# Reading the interface between an antibody Fv and a YcgL domain

The binder covers a surface of the YcgL domain-containing protein M5M_18135 built mainly from two helices. One offers charged and polar side chains, while the other borders a hydrophobic patch that extends onto a nearby strand and loops. The binder is an antibody Fv, with a heavy variable domain (VH) and a light one (VL).

Target sequence: MTDAIKYLCDIYRSPKDGDMYLYVLKSDGLSRVPEALTARFGQPKHVMTLLLREGRKLARVDVEKVKAALDSQGFYLQLPPPKDDYMTDINKHNSKLM

Starting design: VH: QVQLQESGPGLVKPSETLSLTCTVSGFSDSIYVDHWVRQAPGKGLEWLGVITSRRVTHYNTPFTSRLTISVDTSKNQFSLKLSSVTAADTAVYYCARKAPGKSPHWGQGTLVTVSS VL: EIVLTQSPDFQSVTPKEKVTITCRASQSVFHLLHWYQQKPDQSPKLLIKHAYELESGIPSRFSGSGSGTDFTLTINSLEAEDAATYYCQQTTDLPYTFGQGTKLEIK

A model of the two together, with the target as the first chain:
């Protein structure tokens, strides 16, 4: 494992949209986030600090996309999941009650 | 002054591999993303893919089986290889580089014609 | 994949008039929508970044507005040199995408 390339990230949650998250490099903090984005996102609420390792991220977050966005623009904006995922979660919960 | 220059053959035969190199000069940031974009004659811009200074890659969906983007940091170059080309791959190919918080720099473009 | 649809595809405009070009995204791109100008035989030139932010060196007659899915590029008092093709681009989600372009000509 190479220690020369690290993605130590802070993850923030939007107070205006609880399903929206913002990833930044901890070394940059929020310094690269555009003001236009800040108005929509609101005052960021810190959720966690995460080291993005090869193959360690959850399937619902594409680590390759996060890394590319951090290198390109200095942040990654995770959008809310589609409503179809909500219906899938309901069906999964109902099957457990059976 | 940051300059990007595309280079490579202007004519490629069908079924062969299109190969281009972008040479970068005057660039000082250590974190950046390198892009390839193309434009078929009379058509719009089409994003092909990226490679980052940290070697993260992502290719546009239609090209995932045919496209390879690579870097040679010792020469300050990045390259595009597109295999199994057809006439539909005839286009002007642009390279671009962007650092976080800064404006992108574009090459002037190079026409590649796919023809027998 | 986020599809960007521009309108109109083509517009012929009298100098000094106000021009608007729209870009509609198939899903929210928030403010990560950028406008490029491309003149014949030239590489694309960034005009507006993050929906609103005028790029350094771009004349103030260019402005951008919108967020989410609906965006507008405005040229207030068109100049002859503004004849070009204009593209919107989103950088919210990979693959990054461009609109199909709007060709602007001077009457």
């Amino acid at each position: 494992m190479t220690d020369a390339i690290k993605y130590l990230c802070d993850i923030y949650r939007s107070p205006k949209d609880g399903d929206m998250y913002l990833y930044v490099l901890k070394s940059d903090g929020l310094s690269r986030v555009p003001e236009a984005l800040t108005a929509r996102f609101g005052q960021p609420k810190h959720v966690m600090t995460l080291l993005l390792r090869e193959g360690r991220k959850l399937a619902r977050v594409d680590v390759e996309k996060v890394k590319a966005a951090l290198d390109s623009q200095g942040f990654y904006l995770q959008l809310p999941p589609p409503k179809d995922d909500y219906m899938t979660d309901i069906n999964k919960h109902n099957s457990k009650l059976m | 002054q940051v300059q990007l220059q595309e280079s490579g053959p202007g004519l490629v035969k069908p079924s062969e591999t299109l190969s281009l190199t972008c040479t970068v000069s005057g660039f000082s940031d250590s974190i950046y993303v390198d892009h390839w974009v193309r434009q078929a004659p009379g058509k719009g811009l089409e994003w092909l893919g990226v490679i980052t200074s940290r070697r993260v890659t992502h290719y546009n969906t239609p090209f995932t089986s045919r496209l390879t983007i690579s870097v040679d940091t010792s020469k300050n170059q990045f390259s595009l290889k597109l295999s199994s080309v057809t006439a539909a791959d005839t286009a002007v190919y642009y390279c671009a580089r962007k650092a976080p918080g800064k404006s992108p720099h574009w090459g002037q473009g190079t026409l590649v014609t796919v023809s027998s | 994949e986020i599809v960007l649809t521009q309108s109109p595809d083509f517009q012929s405009v009298t100098p000094k008039e106000k021009v608007t070009i729209t870009c509609r995204a198939s899903q929210s791109v928030f403010h990560l929508l950028h406008w490029y100008q491309q003149k014949p035989d030239q590489s694309p030139k960034l005009l507006i970044k993050h929906a609103y932010e005028l790029e350094s060196g771009i004349p103030s007659r260019f402005s951008g507005s919108g967020s989410g899915t609906d965006f507008t590029l405005t040229i207030n008092s068109l100049e002859a040199e503004d004849a070009a093709t204009y593209y919107c681009q989103q950088t919210t989600d990979l693959p990054y995408t461009f609109g199909q372009g709007t060709k602007l000509e001077i009457k």

Residues are numbered sequentially along each chain, without an antibody numbering scheme. Binder residues carry VH or VL, and unprefixed residues belong to the target. All structures and effects on binding here are computed, not measured, and may be mistaken.

At the start, VH gathers around Asp71 and Ser72 on the polar helix, and the third VL loop, CDR-L3, meets Lys65 and Gln73 on the same helix. The other VL loops cover Pro34, Ala36 and the hydrophobic patch, which includes Met20, Leu37, Phe75, Leu77 and Leu79. Each candidate makes one mutation in the running best, initially the starting design.

Candidate 1. The predicted effect of VH Ala99Asn is to leave target engagement comparable to the running best. In CDR-H3, the alanine only grazes Ser72, and the asparagine grazes both Asp71 and Ser72. The new amide could form hydrogen bonds but finds no steady partner on the target, which may explain why it adds nothing. Alanine stays.

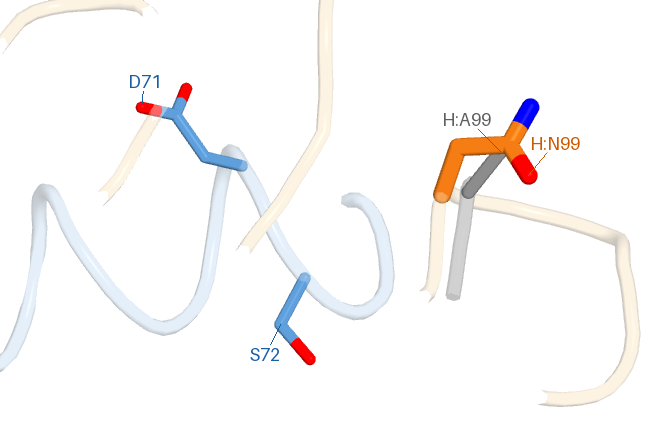
VH Ala99Asn beside Asp71 and Ser72, with the old side chain in gray, the new one in orange and target residues in blue. The close-ups each come from a single predicted structure, whose polar contacts are dashed; some don't hold up in repeat predictions, and the text doesn't count them.

Candidate 2. In terms of predicted binding, VL Thr92Arg is an improvement over the running best. The short threonine in CDR-L3 hardly reaches Leu79, whereas arginine rests against it. No salt bridge appears, so the benefit probably comes from reach: arginine has a long hydrocarbon stem that can cover a leucine. The mutation is carried forward.

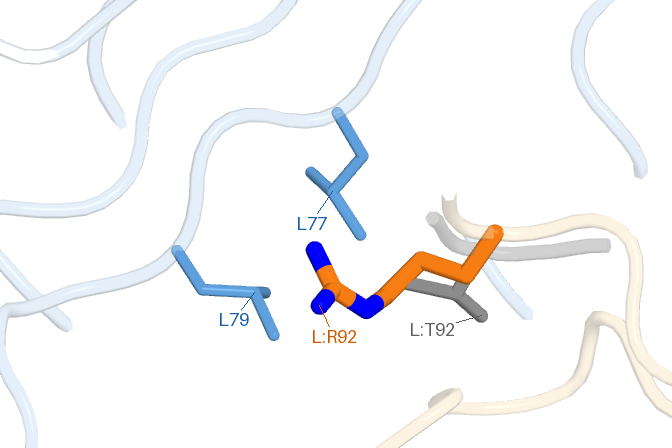
VL Thr92Arg with target residues Leu77 and Leu79.

Candidate 3. Introduce VH Val33Leu and what you get is a large decline in predicted binding. This CDR-H1 valine sits against Asp71 and Ser72. Leucine keeps Ser72 but trades Asp71 for Ala68. A likely reading is that space against the helix is tight, so that even one extra carbon disturbs the fit. The candidate is dropped.

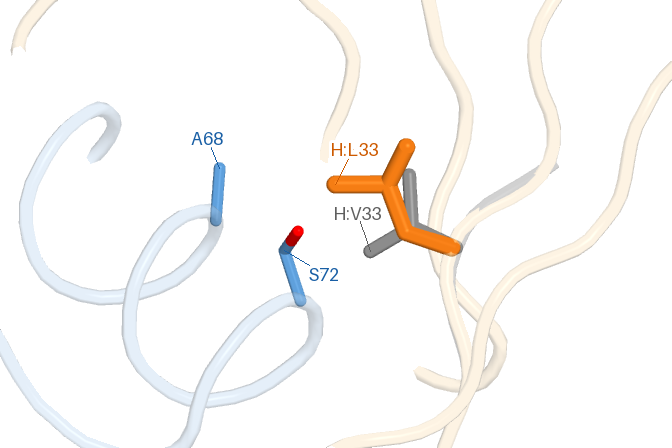
VH Val33Leu near Ala68 and Ser72, with the old binder laid onto the new pose.

Candidate 4. Here is what VH Val33Gln does to this binder: it sharply lowers predicted affinity. Where valine lies against Asp71 and Ser72, glutamine has no contacts to read, because the modelled complex settles into no reliable arrangement. Both a longer hydrophobic side chain and a longer polar one fare badly, which suggests that size is the trouble. The running best stands.

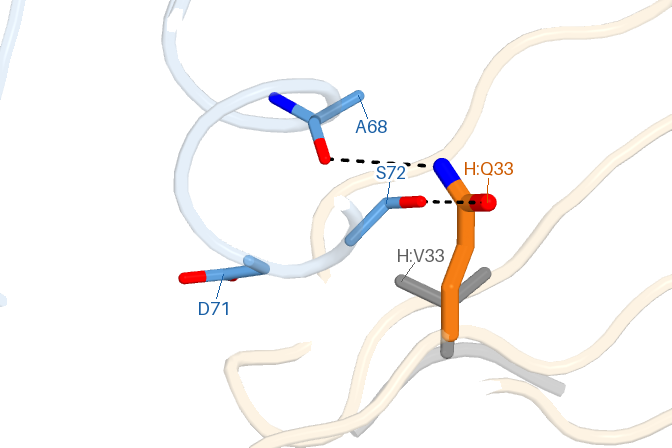
VH Val33Gln with Ala68, Asp71 and Ser72 of the target.

Candidate 5. With VH Val33Ser, predicted target engagement improves relative to the running best. Serine gives up valine's contact with Asp71 but stays against Ser72 and hydrogen-bonds to it. Nearby, VH Arg54 gains a hydrogen bond to Tyr7 while losing its packing against Asp71, and VH Pro100 reaches Gly74. A small side chain with a hydroxyl seems to suit this cramped, polar spot. Serine joins VL Arg92 in the running best.

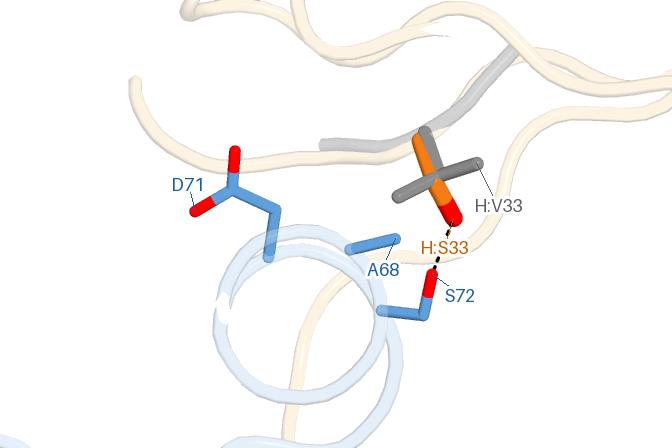
VH Val33Ser with Ala68, Asp71 and Ser72 of the target.

Candidate 6. For predicted binding, VH His58Asp is a step backward from the running best. Either residue at this CDR-H2 position only brushes Lys65. The visible change is in the other chain, where VL Asp93 loses its salt bridge to Lys65 and hydrogen-bonds to Tyr76 instead. A second negative charge near the lysine may upset the existing pair without replacing it. Histidine stays.

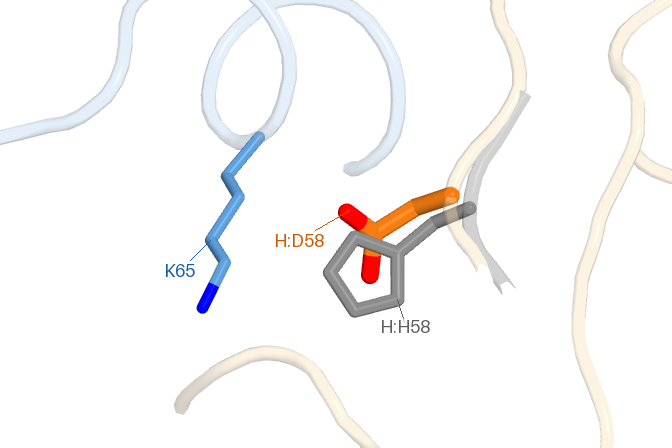
VH His58Asp and the target's Lys65.

Candidate 7. Introduce VH Ile31Thr and you get no real shift in computed binding. Both side chains branch close to the backbone, and both rest against Asp71 from CDR-H1. VH Arg54 regains its packing against Asp71 but loses its hydrogen bond to Tyr7, in what looks like an even trade. The running best keeps isoleucine.

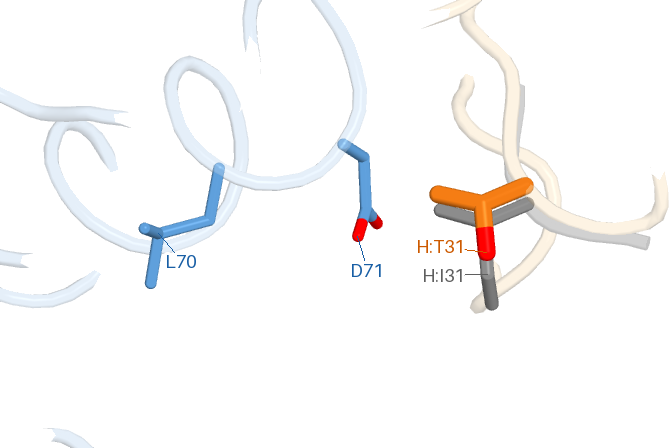
VH Ile31Thr alongside Leu70 and Asp71.

Candidate 8. VL Leu32Val keeps predicted affinity about where it is. The shorter valine in CDR-L1 still meets Phe75, so either hydrophobic residue seems able to cover that ring. Hydrogen bonds also appear from VL Arg92 to the Leu77 backbone and from VL Asp93 to Tyr76, a reminder that extra bonds in a model need not bring a gain. Leucine is retained.

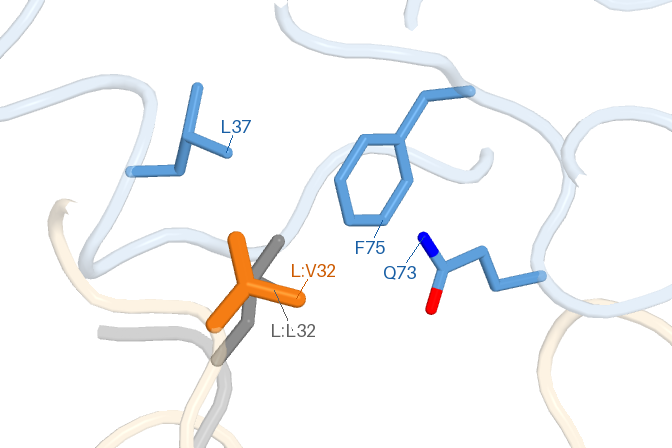
VL Leu32Val among Leu37, Gln73 and Phe75.

Candidate 9. After VL Tyr52Lys, modelled target engagement is comparable to the running best. The CDR-L2 tyrosine lies against Ala36, while lysine makes no lasting contact with the target. Since losing the ring costs so little, that contact is probably peripheral to the interface. The mutation is not kept.

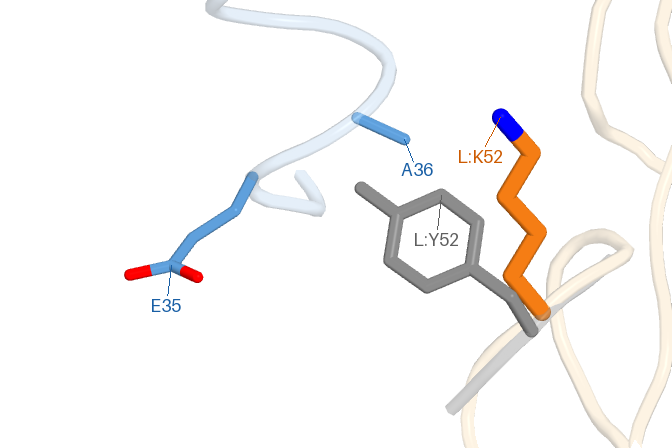
VL Tyr52Lys with Glu35 and Ala36.

Candidate 10. In terms of predicted binding, VL Thr91Asn is neither a gain nor a loss. In the running best, this CDR-L3 threonine hydrogen-bonds to Gln73 through both its backbone and its side chain. Asparagine makes only the side-chain bond, which is apparently enough to hold the glutamine. Threonine stays.

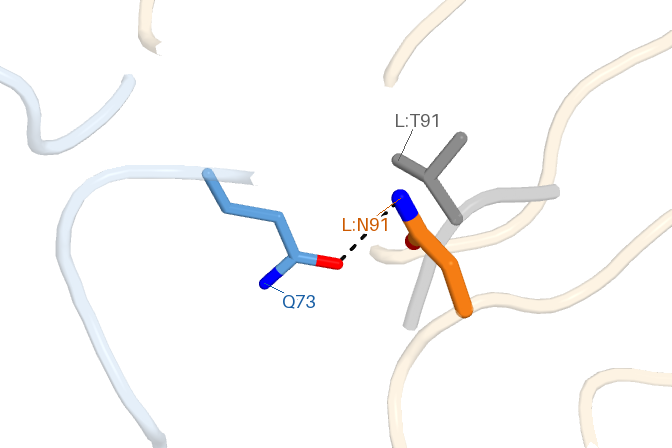
VL Thr91Asn next to Gln73.

Candidate 11. Make the mutation VH Thr52Ile and the result is a steep decline in predicted binding. The CDR-H2 threonine fits against Ala68 and Asp71 and hydrogen-bonds to the aspartate. With isoleucine, the binder cannot be placed on the target with confidence. Removing the hydroxyl and pushing a larger hydrocarbon toward a carboxylate are both plausible causes, and this candidate cannot separate them. It is dropped.

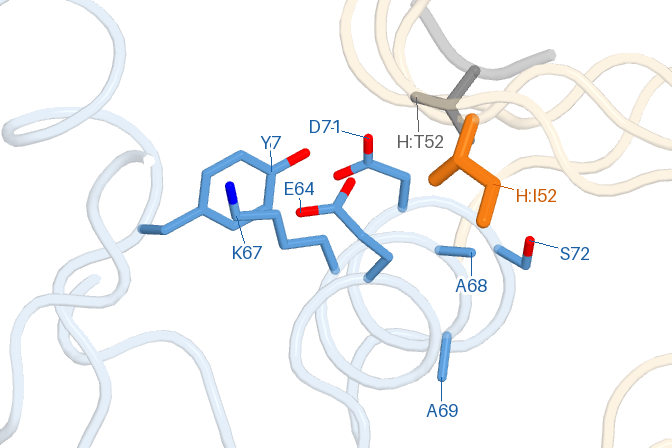
VH Thr52Ile laid onto the earlier design's pose, with Tyr7, Glu64, Lys67, Ala68, Ala69, Asp71 and Ser72.

Candidate 12. VH Gly101Leu leaves this binder's expected affinity essentially unchanged. Glycine in CDR-H3 only skims Arg32 and Gln73. Leucine leans on Arg32, and VH Arg54 again packs against Asp71. Contact with a flexible arginine in a loop may be worth little, or may be offset by losing glycine's backbone freedom. Glycine remains.

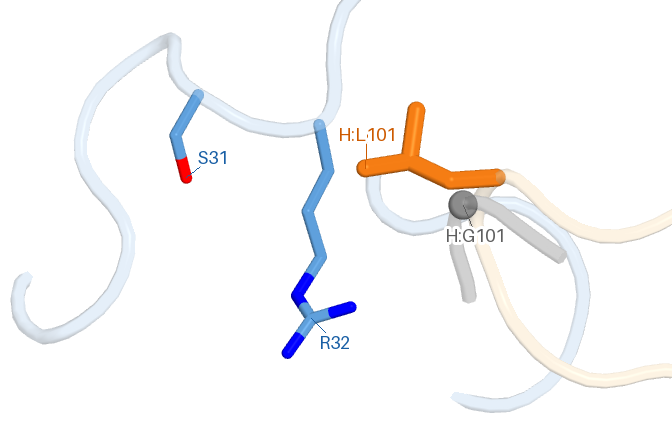
VH Gly101Leu near the target's Ser31 and Arg32.

Candidate 13. The computed effect of VH Ile31Arg is engagement on a par with the running best. Arginine keeps isoleucine's contact with Asp71, reaches Leu25, forms a salt bridge with Asp28 and hydrogen-bonds to the Leu70 backbone. However, it also brings its positive charge close to Arg32. Elsewhere, VL Glu53 bonds to the Ala36 backbone and VL Tyr96 to Ser72, while VH Ser33 loses its bond to Ser72 and VH Arg54 trades its Tyr7 bond for packing against Asp71. The gains and costs seem to cancel, and isoleucine stays.

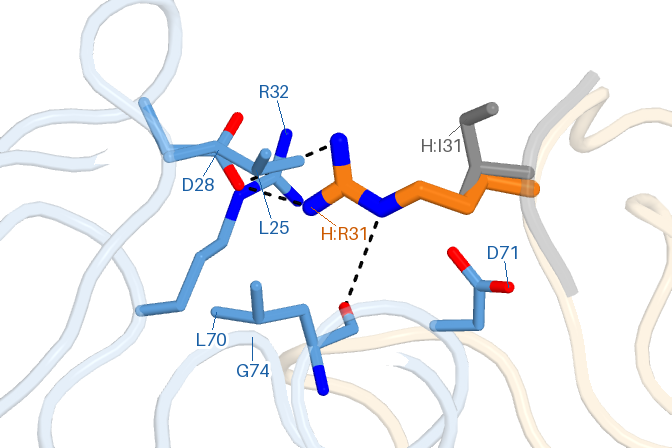
VH Ile31Arg with Leu25, Asp28, Arg32, Leu70, Asp71 and Gly74.

Candidate 14. For predicted binding, VL His31Val is a step up from the running best. Histidine in CDR-L1 contacts only Ala36, whereas valine fits against Ala36, Leu37 and Arg40. Its neighbors gain too, with VL Phe30 reaching Phe41 and VL Leu32 reaching Leu77, although VH Thr52 loses contact with Ala68. A compact hydrophobic residue probably lets the loop settle more closely onto the helix and adjoining patch. This becomes the running best.

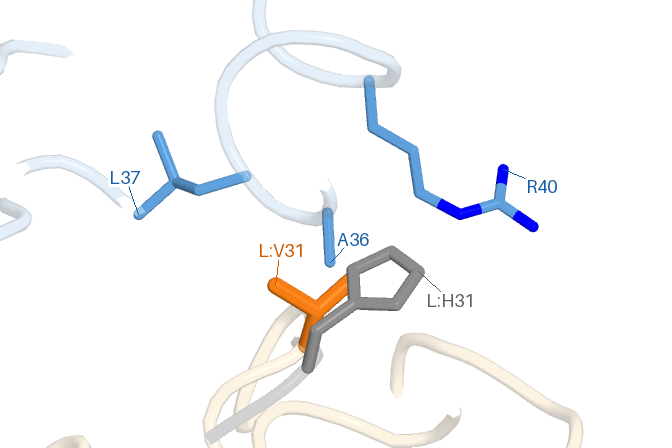
VL His31Val beside Ala36, Leu37 and Arg40.

Candidate 15. Introduce VL Phe30Val and there is no clear shift in predicted binding. Phenylalanine spans Met20, Leu37, Arg40, Phe41, Leu77 and Leu79, of which valine keeps only Arg40, Leu77 and Leu79. VL Val31 and the framework residue VL Ser67 also stop packing against Arg40. The contacts do not explain why these losses are tolerated. Phenylalanine is retained.

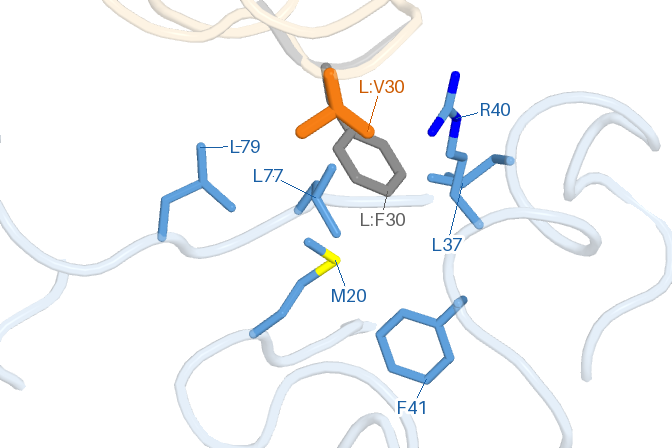
VL Phe30Val with Met20, Leu37, Arg40, Phe41, Leu77 and Leu79.

Candidate 16. Here is what VH Asp29Glu does: it keeps predicted affinity about the same. Neither residue at this CDR-H1 position holds a contact with the target. The mutation preserves the charge and adds one carbon away from the interface, so there is probably little for the target to sense. Aspartate stays.

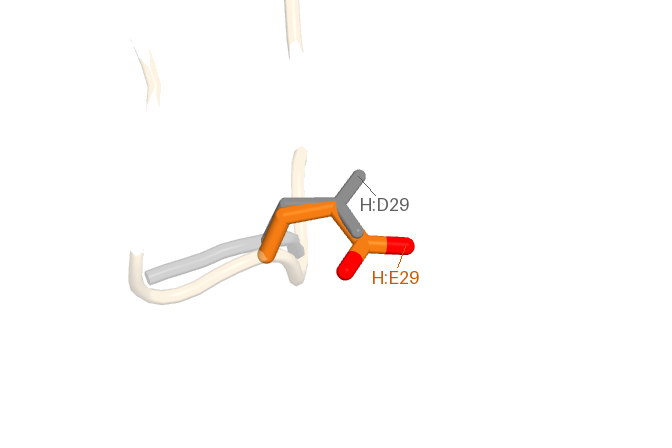
VH Asp29Glu, with no target residue close enough to be drawn.

Candidate 17. With VL Thr91Val, predicted engagement is comparable to the running best. Valine has nearly threonine's shape but lacks its hydroxyl, so the side-chain hydrogen bond to Gln73 gives way to simple packing while the backbone bond survives. Together with the asparagine variant, this suggests that either bond can be spared while the other remains. The running best is unchanged.

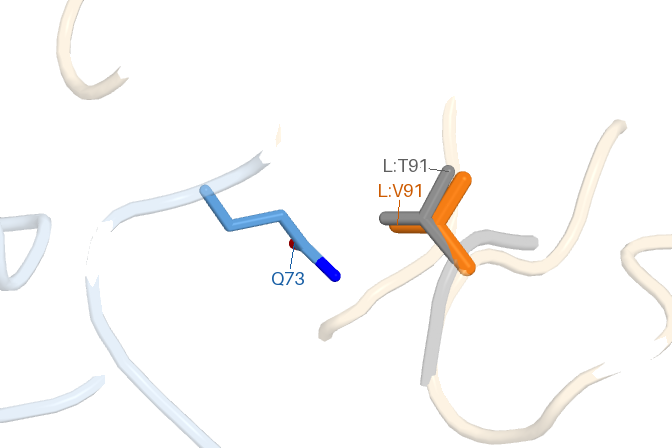
VL Thr91Val next to Gln73.

Candidate 18. In terms of computed binding, VH Tyr32His is neither a gain nor a loss. Both rings make only glancing contact with Asp71 from CDR-H1. Although it lies next to the sensitive VH position 33, this side chain appears to contribute little directly. Tyrosine stays.

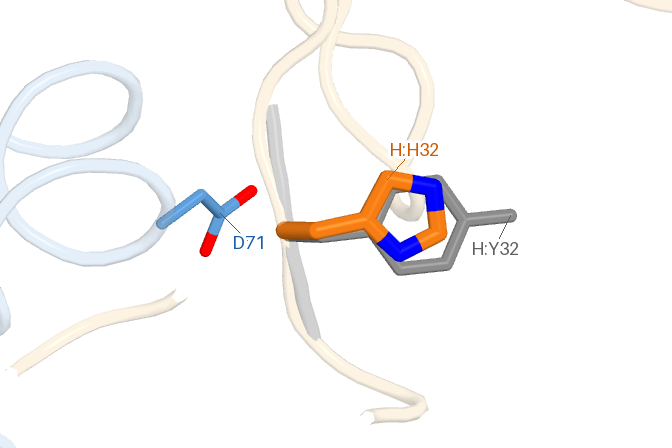
VH Tyr32His and the target's Asp71.

The best design overall is candidate 14, which carries VH Val33Ser, VL His31Val and VL Thr92Arg. It is predicted to bind far better than the starting design, and its interface is modelled with confidence.

Final design: VH: QVQLQESGPGLVKPSETLSLTCTVSGFSDSIYSDHWVRQAPGKGLEWLGVITSRRVTHYNTPFTSRLTISVDTSKNQFSLKLSSVTAADTAVYYCARKAPGKSPHWGQGTLVTVSS VL: EIVLTQSPDFQSVTPKEKVTITCRASQSVFVLLHWYQQKPDQSPKLLIKHAYELESGIPSRFSGSGSGTDFTLTINSLEAEDAATYYCQQTRDLPYTFGQGTKLEIK

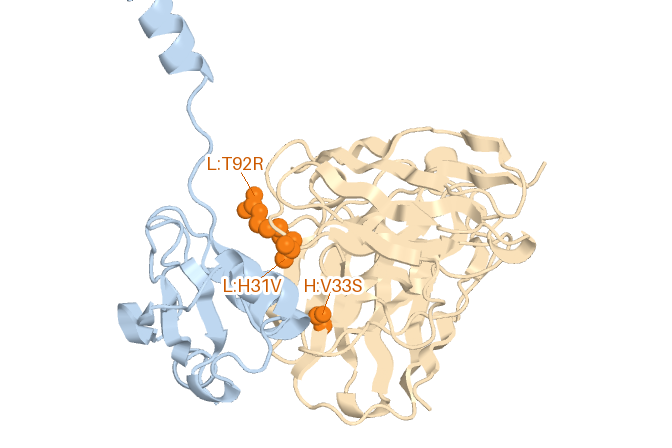
The whole final complex, with the target in pale blue, the binder in pale orange and the side chains that differ from the start as orange spheres.

On the polar helix, the predictions favor small hydroxyl-bearing side chains: serine at VH 33 against Ser72, and threonine at VH 52 hydrogen-bonded to Asp71. The serine's own hydrogen bond is absent from the final model, so its small size may matter more than that bond. Around them, VH Arg54 pairs with Asp71, VH Lys98 bonds to the Ser72 backbone, VH Pro100 covers the end of the helix and VL Asp93 pairs with Lys65, though no candidate tests these four directly.

On the hydrophobic side, the predictions favor a compact nonpolar residue at VL 31, against Ala36, Leu37 and Arg40, and a side chain at VL 92 long enough to reach Leu79. VL 30 and VL 32 cover the patch with hydrophobic side chains, and valine serves about as well at either. VH 31 and VL 91 each accept quite different chemistries.

The predictions argue most strongly against longer side chains at VH 33 and a bulkier, nonpolar replacement for VH Thr52, and also against aspartate at VH 58, near the Lys65 salt bridge. Simply adding contacts around Arg32 brings no expected gain. What they favor is a close fit, with small polar residues against one helix and hydrophobic packing along the other.